# Recognition of peptide deformylase by a minibinder

The starting design was a 63-residue minibinder directed at a peptide deformylase from Bacillaceae. Every structure and binding outcome described here was computed, and none was measured.

Target sequence: MFSILTFPNPILFQKAIDVEHIYSVTPLLNEMKTFVENSPHVLGISLPQVGVSKRAFVARFTTGTEILINPNFYILDPTPNSLPSGEGCISLPGIIGIVPRYLIIRISYLSIFGERIFREMGGMDSIIFQHEFDHLEGILFTSKTLQAF

Starting binder sequence: MELYTIKRLEKDGETSLYTADNGKTEYTFDEAKEVAKDVREENKDTGDQFFVQPANAEPFHLG

This is the structural model for those sequences.
């Protein structure tokens, strides 16, 4: 069982370090996956948000809820793409923002079994990944919002 | 017509709905932008942040 850290907890601003021993974080990542699967308005959660400054997160993609370890990405289409209703974050309850994200990205990550996986993502999945990736960089979405509102 | 609120985020993490002296909390987009601009200036020394956002949004928490 885990607690979600909220702003201004300093762990949220740390650049997380790589997961070196997948087994050490697997039980927690599985708990996080179950949490996301049971939480209709939560589309992801990262290890930093539960107090572990390591590079892994759970994300609910169109193909299912995934655990992503030591993820990275590069940009295939830099066209700005935002969630029209705004994005929120469980570490910032009640705050919504319009955040420009890259339209299409190619990602890599390790599964909990150590398998390296490559995917191309667009649309909502691309937005979710980039939001979660920012948590691994110690970046909250409030630093990236457009002031159009 | 879509209405907007202004949310305050304090340095300690407290959030609140900005309420004007006359009790007004909802604005047109152009009104909200002007109110937020004034409120940010009035609060420039506090470190508080102010976010214009749709009044009825139910956000997805992306992380």
């Amino acid at each position: 069982m885990f607690s979600i850290l909220t702003f201004p907890n300093p762990i949220l601003f740390q650049k997380a370090i790589d997961v070196e021993h997948i087994y050490s974080v697997t039980p927690l990542l599985n708990e996080m996956k179950t949490f996301v699967e049971n939480s209709p308005h939560v589309l992801g959660i990262s290890l930093p948000q539960v107090g572990v400054s390591k590079r892994a997160f759970v994300a609910r993609f169109t193909t299912g809820t995934e655990i992503l370890i030591n993820p990275n990405f590069y940009i295939l289409d830099p066209t700005p793409n935002s969630l029209p209703s705004g994005e929120g974050c469980i570490s910032l309850p009640g705050i919504i923002g319009i955040v420009p994200r890259y339209l299409i990205i190619r990602i890599s990550y390790l599964s909990i079994f150590g398998e390296r996986i490559f995917r191309e993502m667009g649309g909502m999945d691309s937005i979710i990944f980039q939001h979660e990736f920012d948590h691994l960089e110690g970046i909250l979405f409030t630093s990236k919002t457009l002031q159009a509102f | 017509m879509e209405l907007y609120t202004i949310k305050r985020l304090e340095k300690d993490g407290e959030t609140s709905l900005y309420t004007a002296d006359n009790g007004k909390t909802e604005y047109t987009f152009d009104e909200a932008k002007e109110v937020a601009k004034d409120v940010r200036e009035e609060n420039k020394d506090t470190g508080d942040q102010f976010f214009v956002q749709p009044a009825n949004a139910e956000p997805f928490h992306l992380g």

The binder's C-terminal tail, Phe60 to Gly63, lay between two target loops, His41 to Leu43 and Gly88 to Ile90, held by backbone hydrogen bonds. Its tip reached the target's helical residues Gln49, His131 and Glu132. The binder's strands covered the target's Gly94 to Ile96, while its helix met the target's last residue, Phe149.

Each variant was made from the best design so far, called the current lead, and compared with it.

## Lys7 to Ala and Glu10 to Asp

With Lys7 to Ala and Glu10 to Asp, predicted affinity diminished greatly relative to the starting design. No reliable bound arrangement emerged. Lys7 had reached from the first strand to hydrogen-bond with the backbone of the target's Gly94, which alanine's methyl group cannot do. Glu10 had only grazed the target's Phe7, making the lysine the likelier loss.

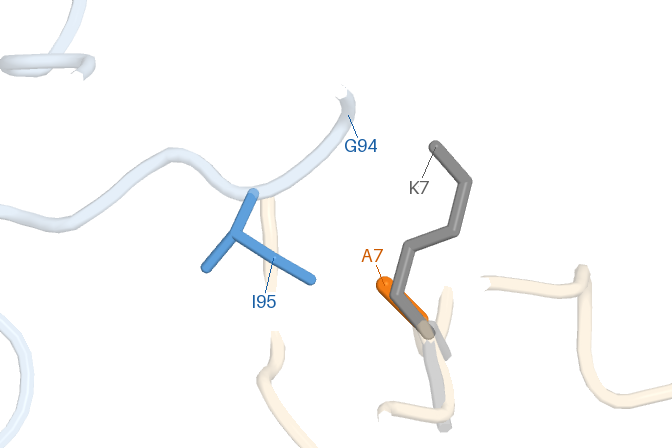
Lys7 to Ala beside the target's Gly94 and Ile95, with the old side chain gray, the new one orange and target residues blue. In every panel, a dashed line is a polar contact in that particular model; only those that persist from model to model count as bonds in the text.

## Phe29 to Leu and Pro59 to Arg

In a word, the prediction for Phe29 to Leu with Pro59 to Arg was worse. The binder's position became uncertain. Phe29, in the helix, had rested on the target's Phe149, and Pro59 on its Ile96. Trading a rigid proline for a long, positive side chain may have unsettled the start of the tail.

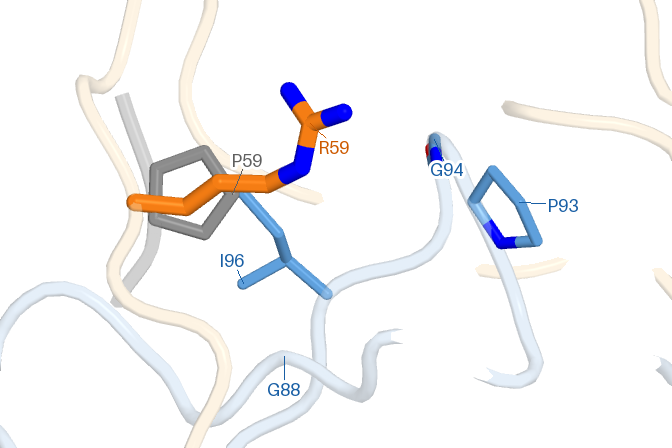
Pro59 to Arg near the target's Gly88, Pro93, Gly94 and Ile96.

## Lys11 to Ser and Gly63 to His

Should Lys11 to Ser and Gly63 to His be made, recognition of the target would be expected to deteriorate sharply. The complex could not be modelled with confidence. Lys11 had been peripheral, whereas Gly63 had hydrogen-bonded through its backbone to the target's Gln49, Ile90, His131 and Glu132. So enclosed a position probably had no room for a ring.

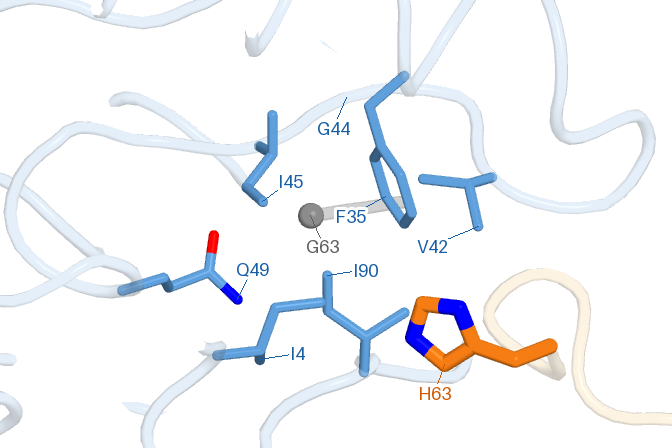
Gly63 to His, laid onto the earlier design's pose, among the target's Val42, Gly44, Ile45, Gln49 and Ile90.

## Tyr4 to Asn and Leu62 to Ile

Predicted affinity decreased with Tyr4 to Asn and Leu62 to Ile, and no dependable pose was found. Tyr4 had made no lasting target contact, but Leu62 had nestled against the target's Leu43, Glu87 and His131. Isoleucine branches closer to the backbone, which could have disturbed both that fit and the residue's backbone bond to the target's Gly88.

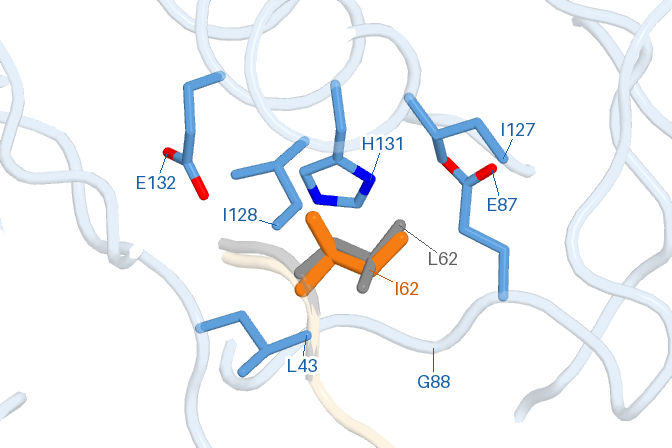
Leu62 to Ile among the target's Leu43, Glu87, Gly88, Ile127 and His131.

## Tyr4 to Val and Thr15 to Ile

The variant with Tyr4 to Val and Thr15 to Ile was dropped, being predicted to bind far worse. Its placement was unresolved. Thr15, on the second strand, had touched the target's Ile95. Isoleucine may have been too bulky there, or removing the Tyr4 ring may have weakened the binder's own fold.

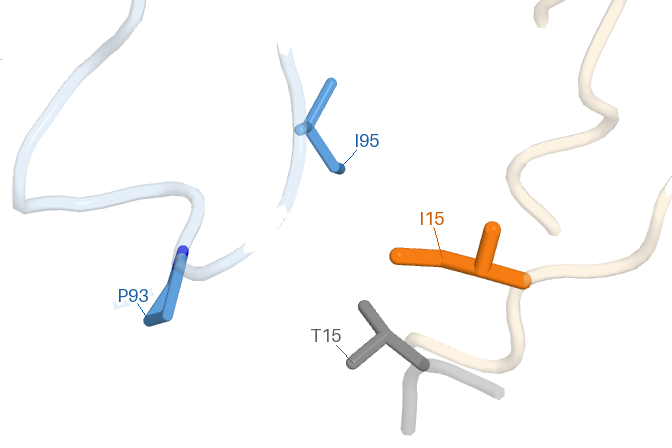
Thr15 to Ile beside the target's Pro93 and Ile95.

## Lys33 to Ala and Val52 to Ala

After Lys33 to Ala and Val52 to Ala, computed affinity was much diminished, with no credible docking. Val52, on the third strand, had supported the target's Phe149, and the helical Lys33 had brushed its Ala148 and Phe149. Trimming both presumably removed surface on which the target's C-terminus rested.

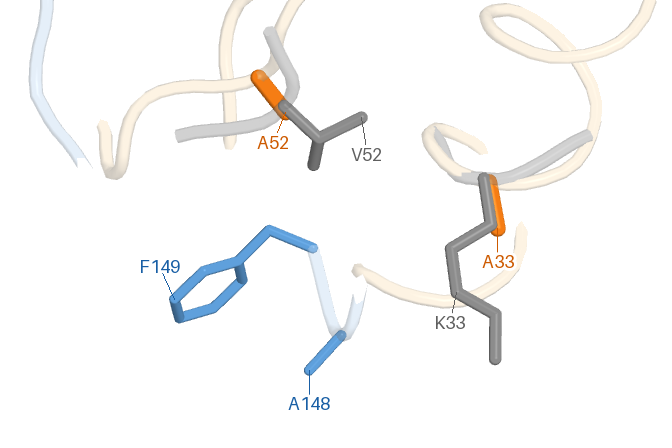
Val52 to Ala and Lys33 to Ala, laid onto the earlier design's pose, near the target's Ala148 and Phe149.

## Phe29 to Met and His61 to Glu

The modelled result of Phe29 to Met with His61 to Glu was, in short, worse. The binding geometry was left in doubt. His61 had lain against the target's Val42, Cys89 and Ile90, largely nonpolar neighbours that would seem to suit a carboxylate poorly. The edit at Phe29 also removed a ring from beside the target's Phe149.

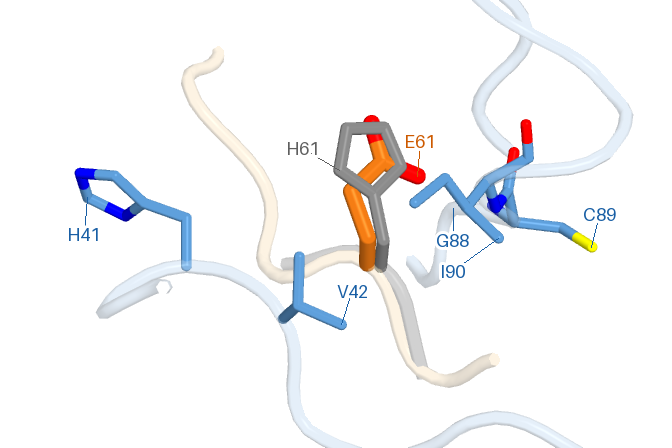
His61 to Glu among the target's His41, Val42, Gly88, Cys89 and Ile90.

## Phe51 to Tyr and His61 to Met

Making Phe51 to Tyr and His61 to Met was predicted to impair recognition severely, and gave no trustworthy complex. Phe51, on the third strand, had covered the target's Ile95 and Thr142, where an added hydroxyl might be hard to accommodate. Methionine offered neither histidine's flat ring nor its hydrogen bond to the backbone of the target's Cys89.

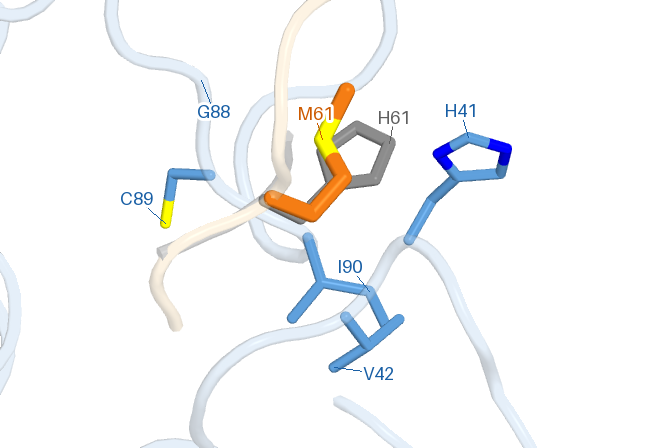
His61 to Met near the target's His41, Val42, Cys89 and Ile90.

## Pro59 to Glu and His61 to Tyr

With Pro59 to Glu and His61 to Tyr, predicted affinity increased, and the variant became the current lead. Glu59 kept proline's contact with the target's Ile96 and added a hydrogen bond to the backbone of its Gly94.

Tyr61 gave up the hydrogen bond to the target's Cys89 but preserved the backbone pairing and the packing against its Val42, Cys89 and Ile90. Leu62 also reached the target's Ile127. The larger ring may have seated the tail better, though neither edit was tested alone.

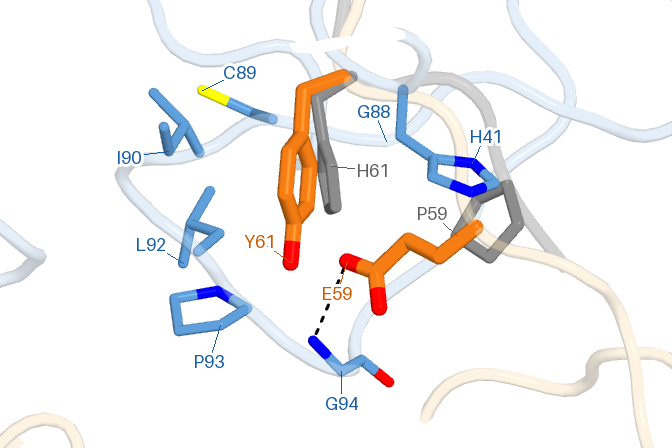
His61 to Tyr and Pro59 to Glu near the target's His41, Cys89, Ile90 and Gly94.

## Thr15 to Val and Phe60 to Tyr

The variant with Thr15 to Val and Phe60 to Tyr was kept as the current lead, being predicted to bind better. Valine, similar to threonine in size but wholly nonpolar, touched the target's Gly94 as well as Ile95. Tyr60 reproduced phenylalanine's contacts with the target's His41 and Gly88. Leu62 now met the target's Met124 and Ile128, suggesting a snugger tail.

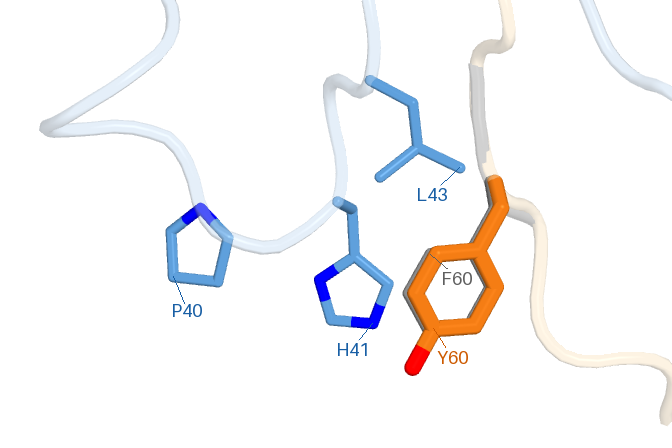
Phe60 to Tyr beside the target's Pro40, His41 and Leu43.

## Arg40 to Ala and Phe51 to Pro

Under Arg40 to Ala and Phe51 to Pro, expected affinity fell far below that of the current lead. No convincing pose remained. Arg40 had hydrogen-bonded from the helix to the backbone of the target's Gln147 and Phe149. Proline removed the ring covering the target's Ile95 and Thr142 and, lacking an amide hydrogen, may also have disrupted the binder's sheet.

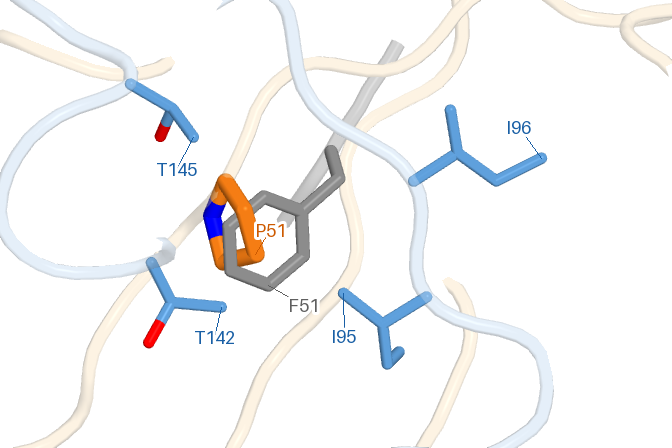
Phe51 to Pro near the target's Ile95, Ile96, Thr142 and Thr145.

## Leu62 to Ile and Gly63 to Leu

Summed up briefly, Leu62 to Ile with Gly63 to Leu was predicted to be much worse. The binder could not be placed securely. Leu62 had by now occupied a pocket that included the target's Leu43, Met124, Ile127 and Ile128. Reshaping it while adding bulk at Gly63 probably kept the tip of the tail from its hydrogen-bonding partners.

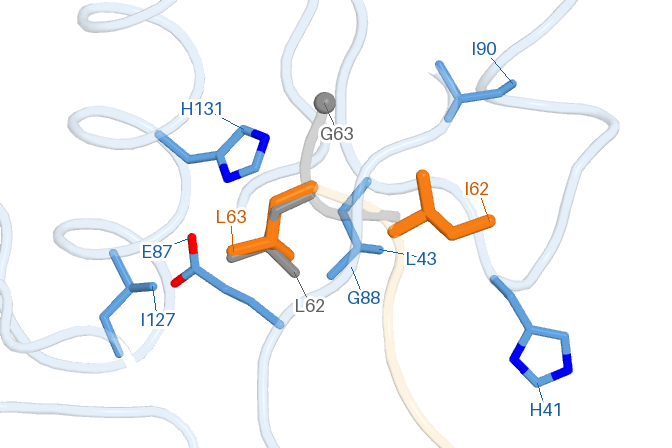
Gly63 to Leu and Leu62 to Ile near the target's Leu43, Gly88, Ile90, Ile127 and His131.

## Asn22 to Asp and Tyr61 to Asn

Were Asn22 to Asp and Tyr61 to Asn adopted, predicted recognition would deteriorate greatly. Position 22 had no stable target contact in either form. Asn61 added hydrogen bonds to the backbone of the target's Cys89 and Ile90 but lost contact with its Val42.

Leu62 and Gly63 gained bonds to the target's Gly44 and His135, respectively, yet Leu62 parted from its Met124, Ile127 and Ile128. The extra hydrogen bonds apparently could not repay the lost nonpolar packing.

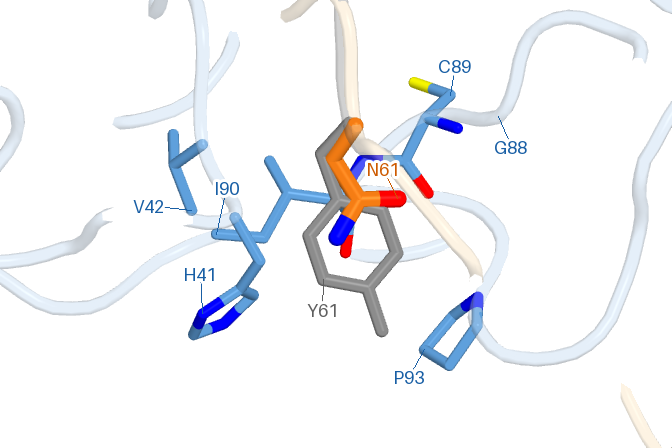
Tyr61 to Asn among the target's His41, Val42, Cys89, Ile90 and Pro93.

## Lys7 to Arg and Val15 to Thr

Computed affinity decreased steeply with Lys7 to Arg and Val15 to Thr. Arg7 maintained the hydrogen bond to the target's Gly94, but Thr15 no longer touched that residue, and Leu62 lost the target's Met124 and Ile128. This reversed the contacts gained when valine arrived, hinting that Val15 mattered, although arginine's bulk may have contributed.

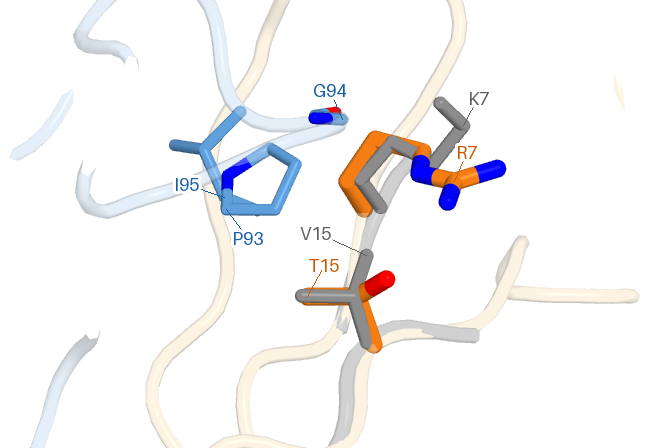
Val15 to Thr and Lys7 to Arg beside the target's Pro93, Gly94 and Ile95.

## Leu62 to Lys and Gly63 to Ile

The variant with Leu62 to Lys and Gly63 to Ile was set aside, with far weaker predicted binding and no well-defined complex. In the lead's pose, lysine would bring a charge into leucine's mostly hydrophobic pocket, and isoleucine would probably crowd the site where glycine's backbone had bonded to the target's Gln49, His131 and Glu132.

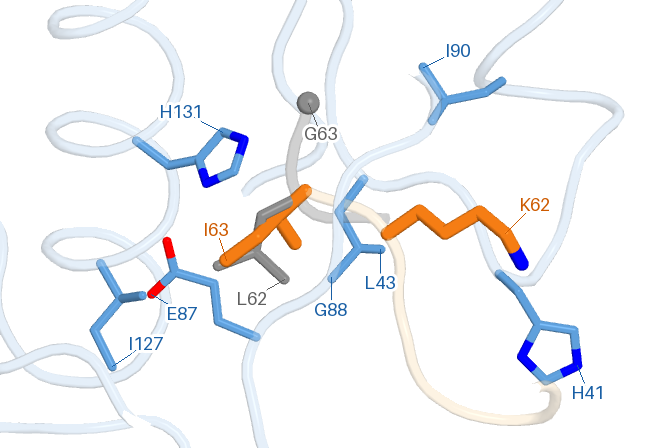
Gly63 to Ile and Leu62 to Lys near the target's Leu43, Glu87, Ile90, Ile127 and His131.

## Gln53 to Met and Leu62 to Tyr

Following Gln53 to Met and Leu62 to Tyr, modelled affinity was greatly diminished and the docking was unreliable. Gln53, on the third strand, had hydrogen-bonded to the backbone of the target's Gly94 and Ile96, a role methionine's side chain cannot fill. Tyrosine may also have been too large for the Leu62 pocket.

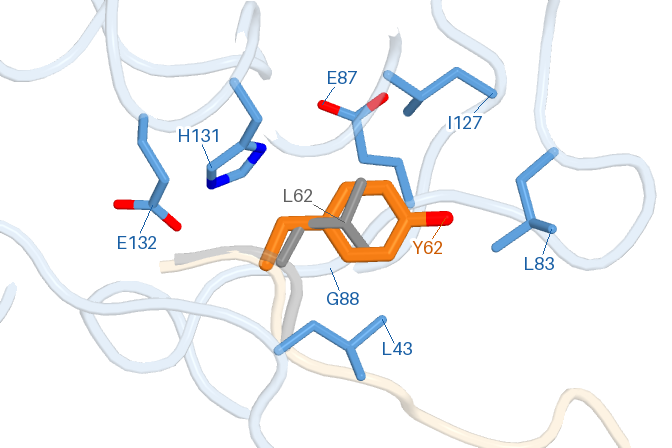
Leu62 to Tyr among the target's Leu43, Leu83, Glu87, Ile127 and His131.

## Glu59 to Phe and Tyr60 to Met

Put simply, the forecast for Glu59 to Phe with Tyr60 to Met was far worse. No bound position was assured. Phenylalanine's side chain could not replace the Glu59 hydrogen bond to the target's Gly94, and methionine removed the ring lying against its His41. Either loss might have loosened the tail.

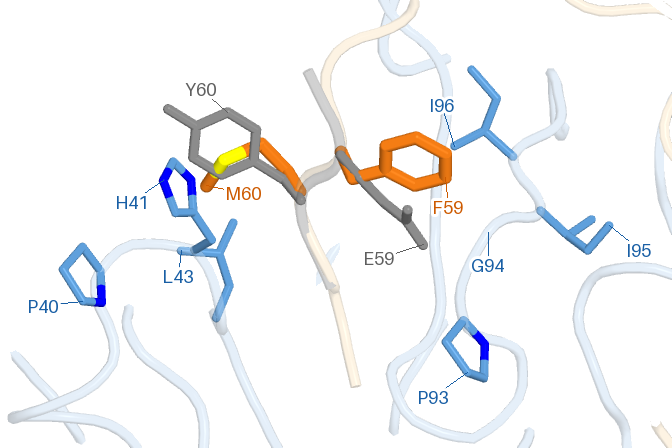
Tyr60 to Met and Glu59 to Phe near the target's His41, Leu43, Gly94 and Ile96.

## Lys11 to Pro and Phe29 to Leu

Introducing Lys11 to Pro and Phe29 to Leu was predicted to improve recognition, and both edits entered the current lead. Pro11, like lysine, merely skimmed the target's Phe7 and Pro8, so contacts revealed no benefit, though it may have stiffened its loop.

The smaller Leu29 nearly withdrew from the target's Phe149, which now met the binder's Tyr4 and Pro54, while Val52 shifted to the target's Ala148. The target's C-terminus seemed to have found a new seat. Leu29 had also appeared in an earlier losing variant, so that loss may have reflected Arg59 or the different background.

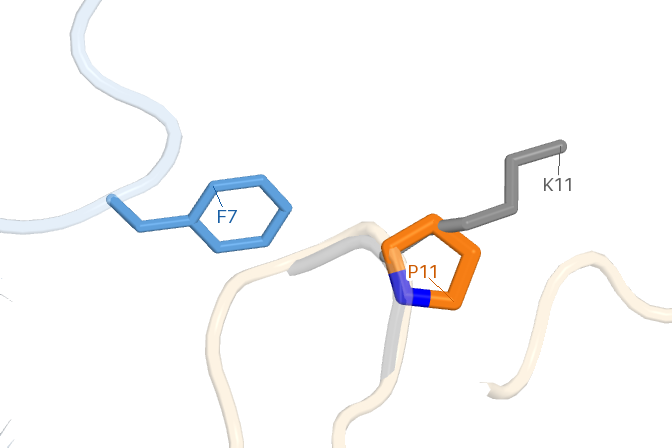
Lys11 to Pro beside the target's Phe7.

## Asp12 to Leu and Glu59 to Gln

Predicted affinity declined with Asp12 to Leu and Glu59 to Gln. Loop position 12 stayed at the fringe, near the target's Pro8. Gln59 hydrogen-bonded to the backbone of the target's Gly94 and Ile95 but packed only against its Ile96. Elsewhere, Lys7, Arg40 and Val52 lost contacts with the target's Ile95, Gln147 and Ala148, respectively. Glutamate's charge may have helped hold this arrangement.

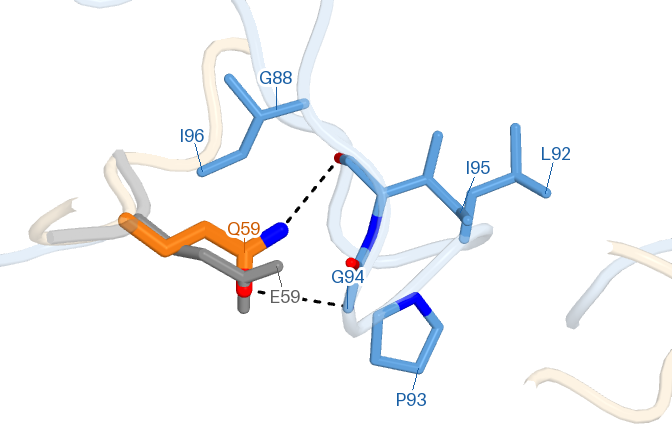
Glu59 to Gln near the target's Leu92, Pro93, Gly94, Ile95 and Ile96.

## The final design

The best design overall carried Lys11 to Pro, Thr15 to Val, Phe29 to Leu, Pro59 to Glu, Phe60 to Tyr and His61 to Tyr. It was predicted to bind far better than the starting design, through a confidently modelled interface.

Final binder sequence: MELYTIKRLEPDGEVSLYTADNGKTEYTLDEAKEVAKDVREENKDTGDQFFVQPANAEEYYLG

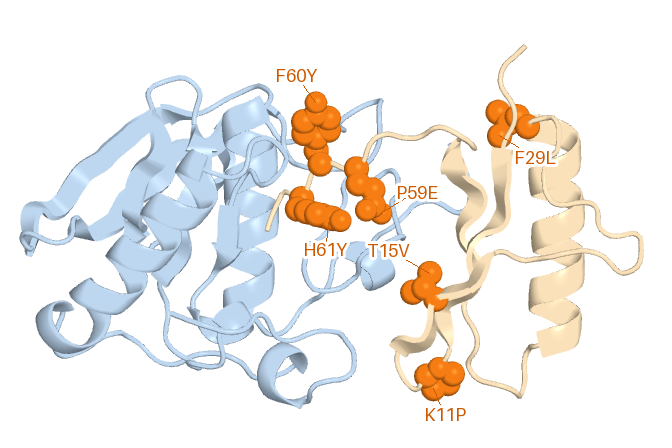
The whole final complex, with the target pale blue, the binder pale orange and side chains that differ from the start as orange spheres.

## What the target favors

Because edits came in pairs, individual preferences remain inferences. The predictions favored a tail paired with the target through its backbone, with aromatic rings at binder positions 60 and 61, leucine at 62 for the pocket around the target's Leu43 and Ile127, and glycine at 63.

Along the target's Gly94 to Ile96, they favored hydrogen bonds from Lys7, Gln53 and Glu59, supported by compact, nonpolar Val15 and aromatic Phe51. At the target's C-terminus, they favored Arg40 for hydrogen bonding and a packing surface of Tyr4, Lys33, Val52 and Pro54, with leucine at 29 in the best design.

The predictions argued against adding a side chain at binder position 63, changing the shape or charge of Leu62, and removing the side chains that bond to the target's backbone. They also disfavored giving up the ring at 61, even in exchange for more hydrogen bonds.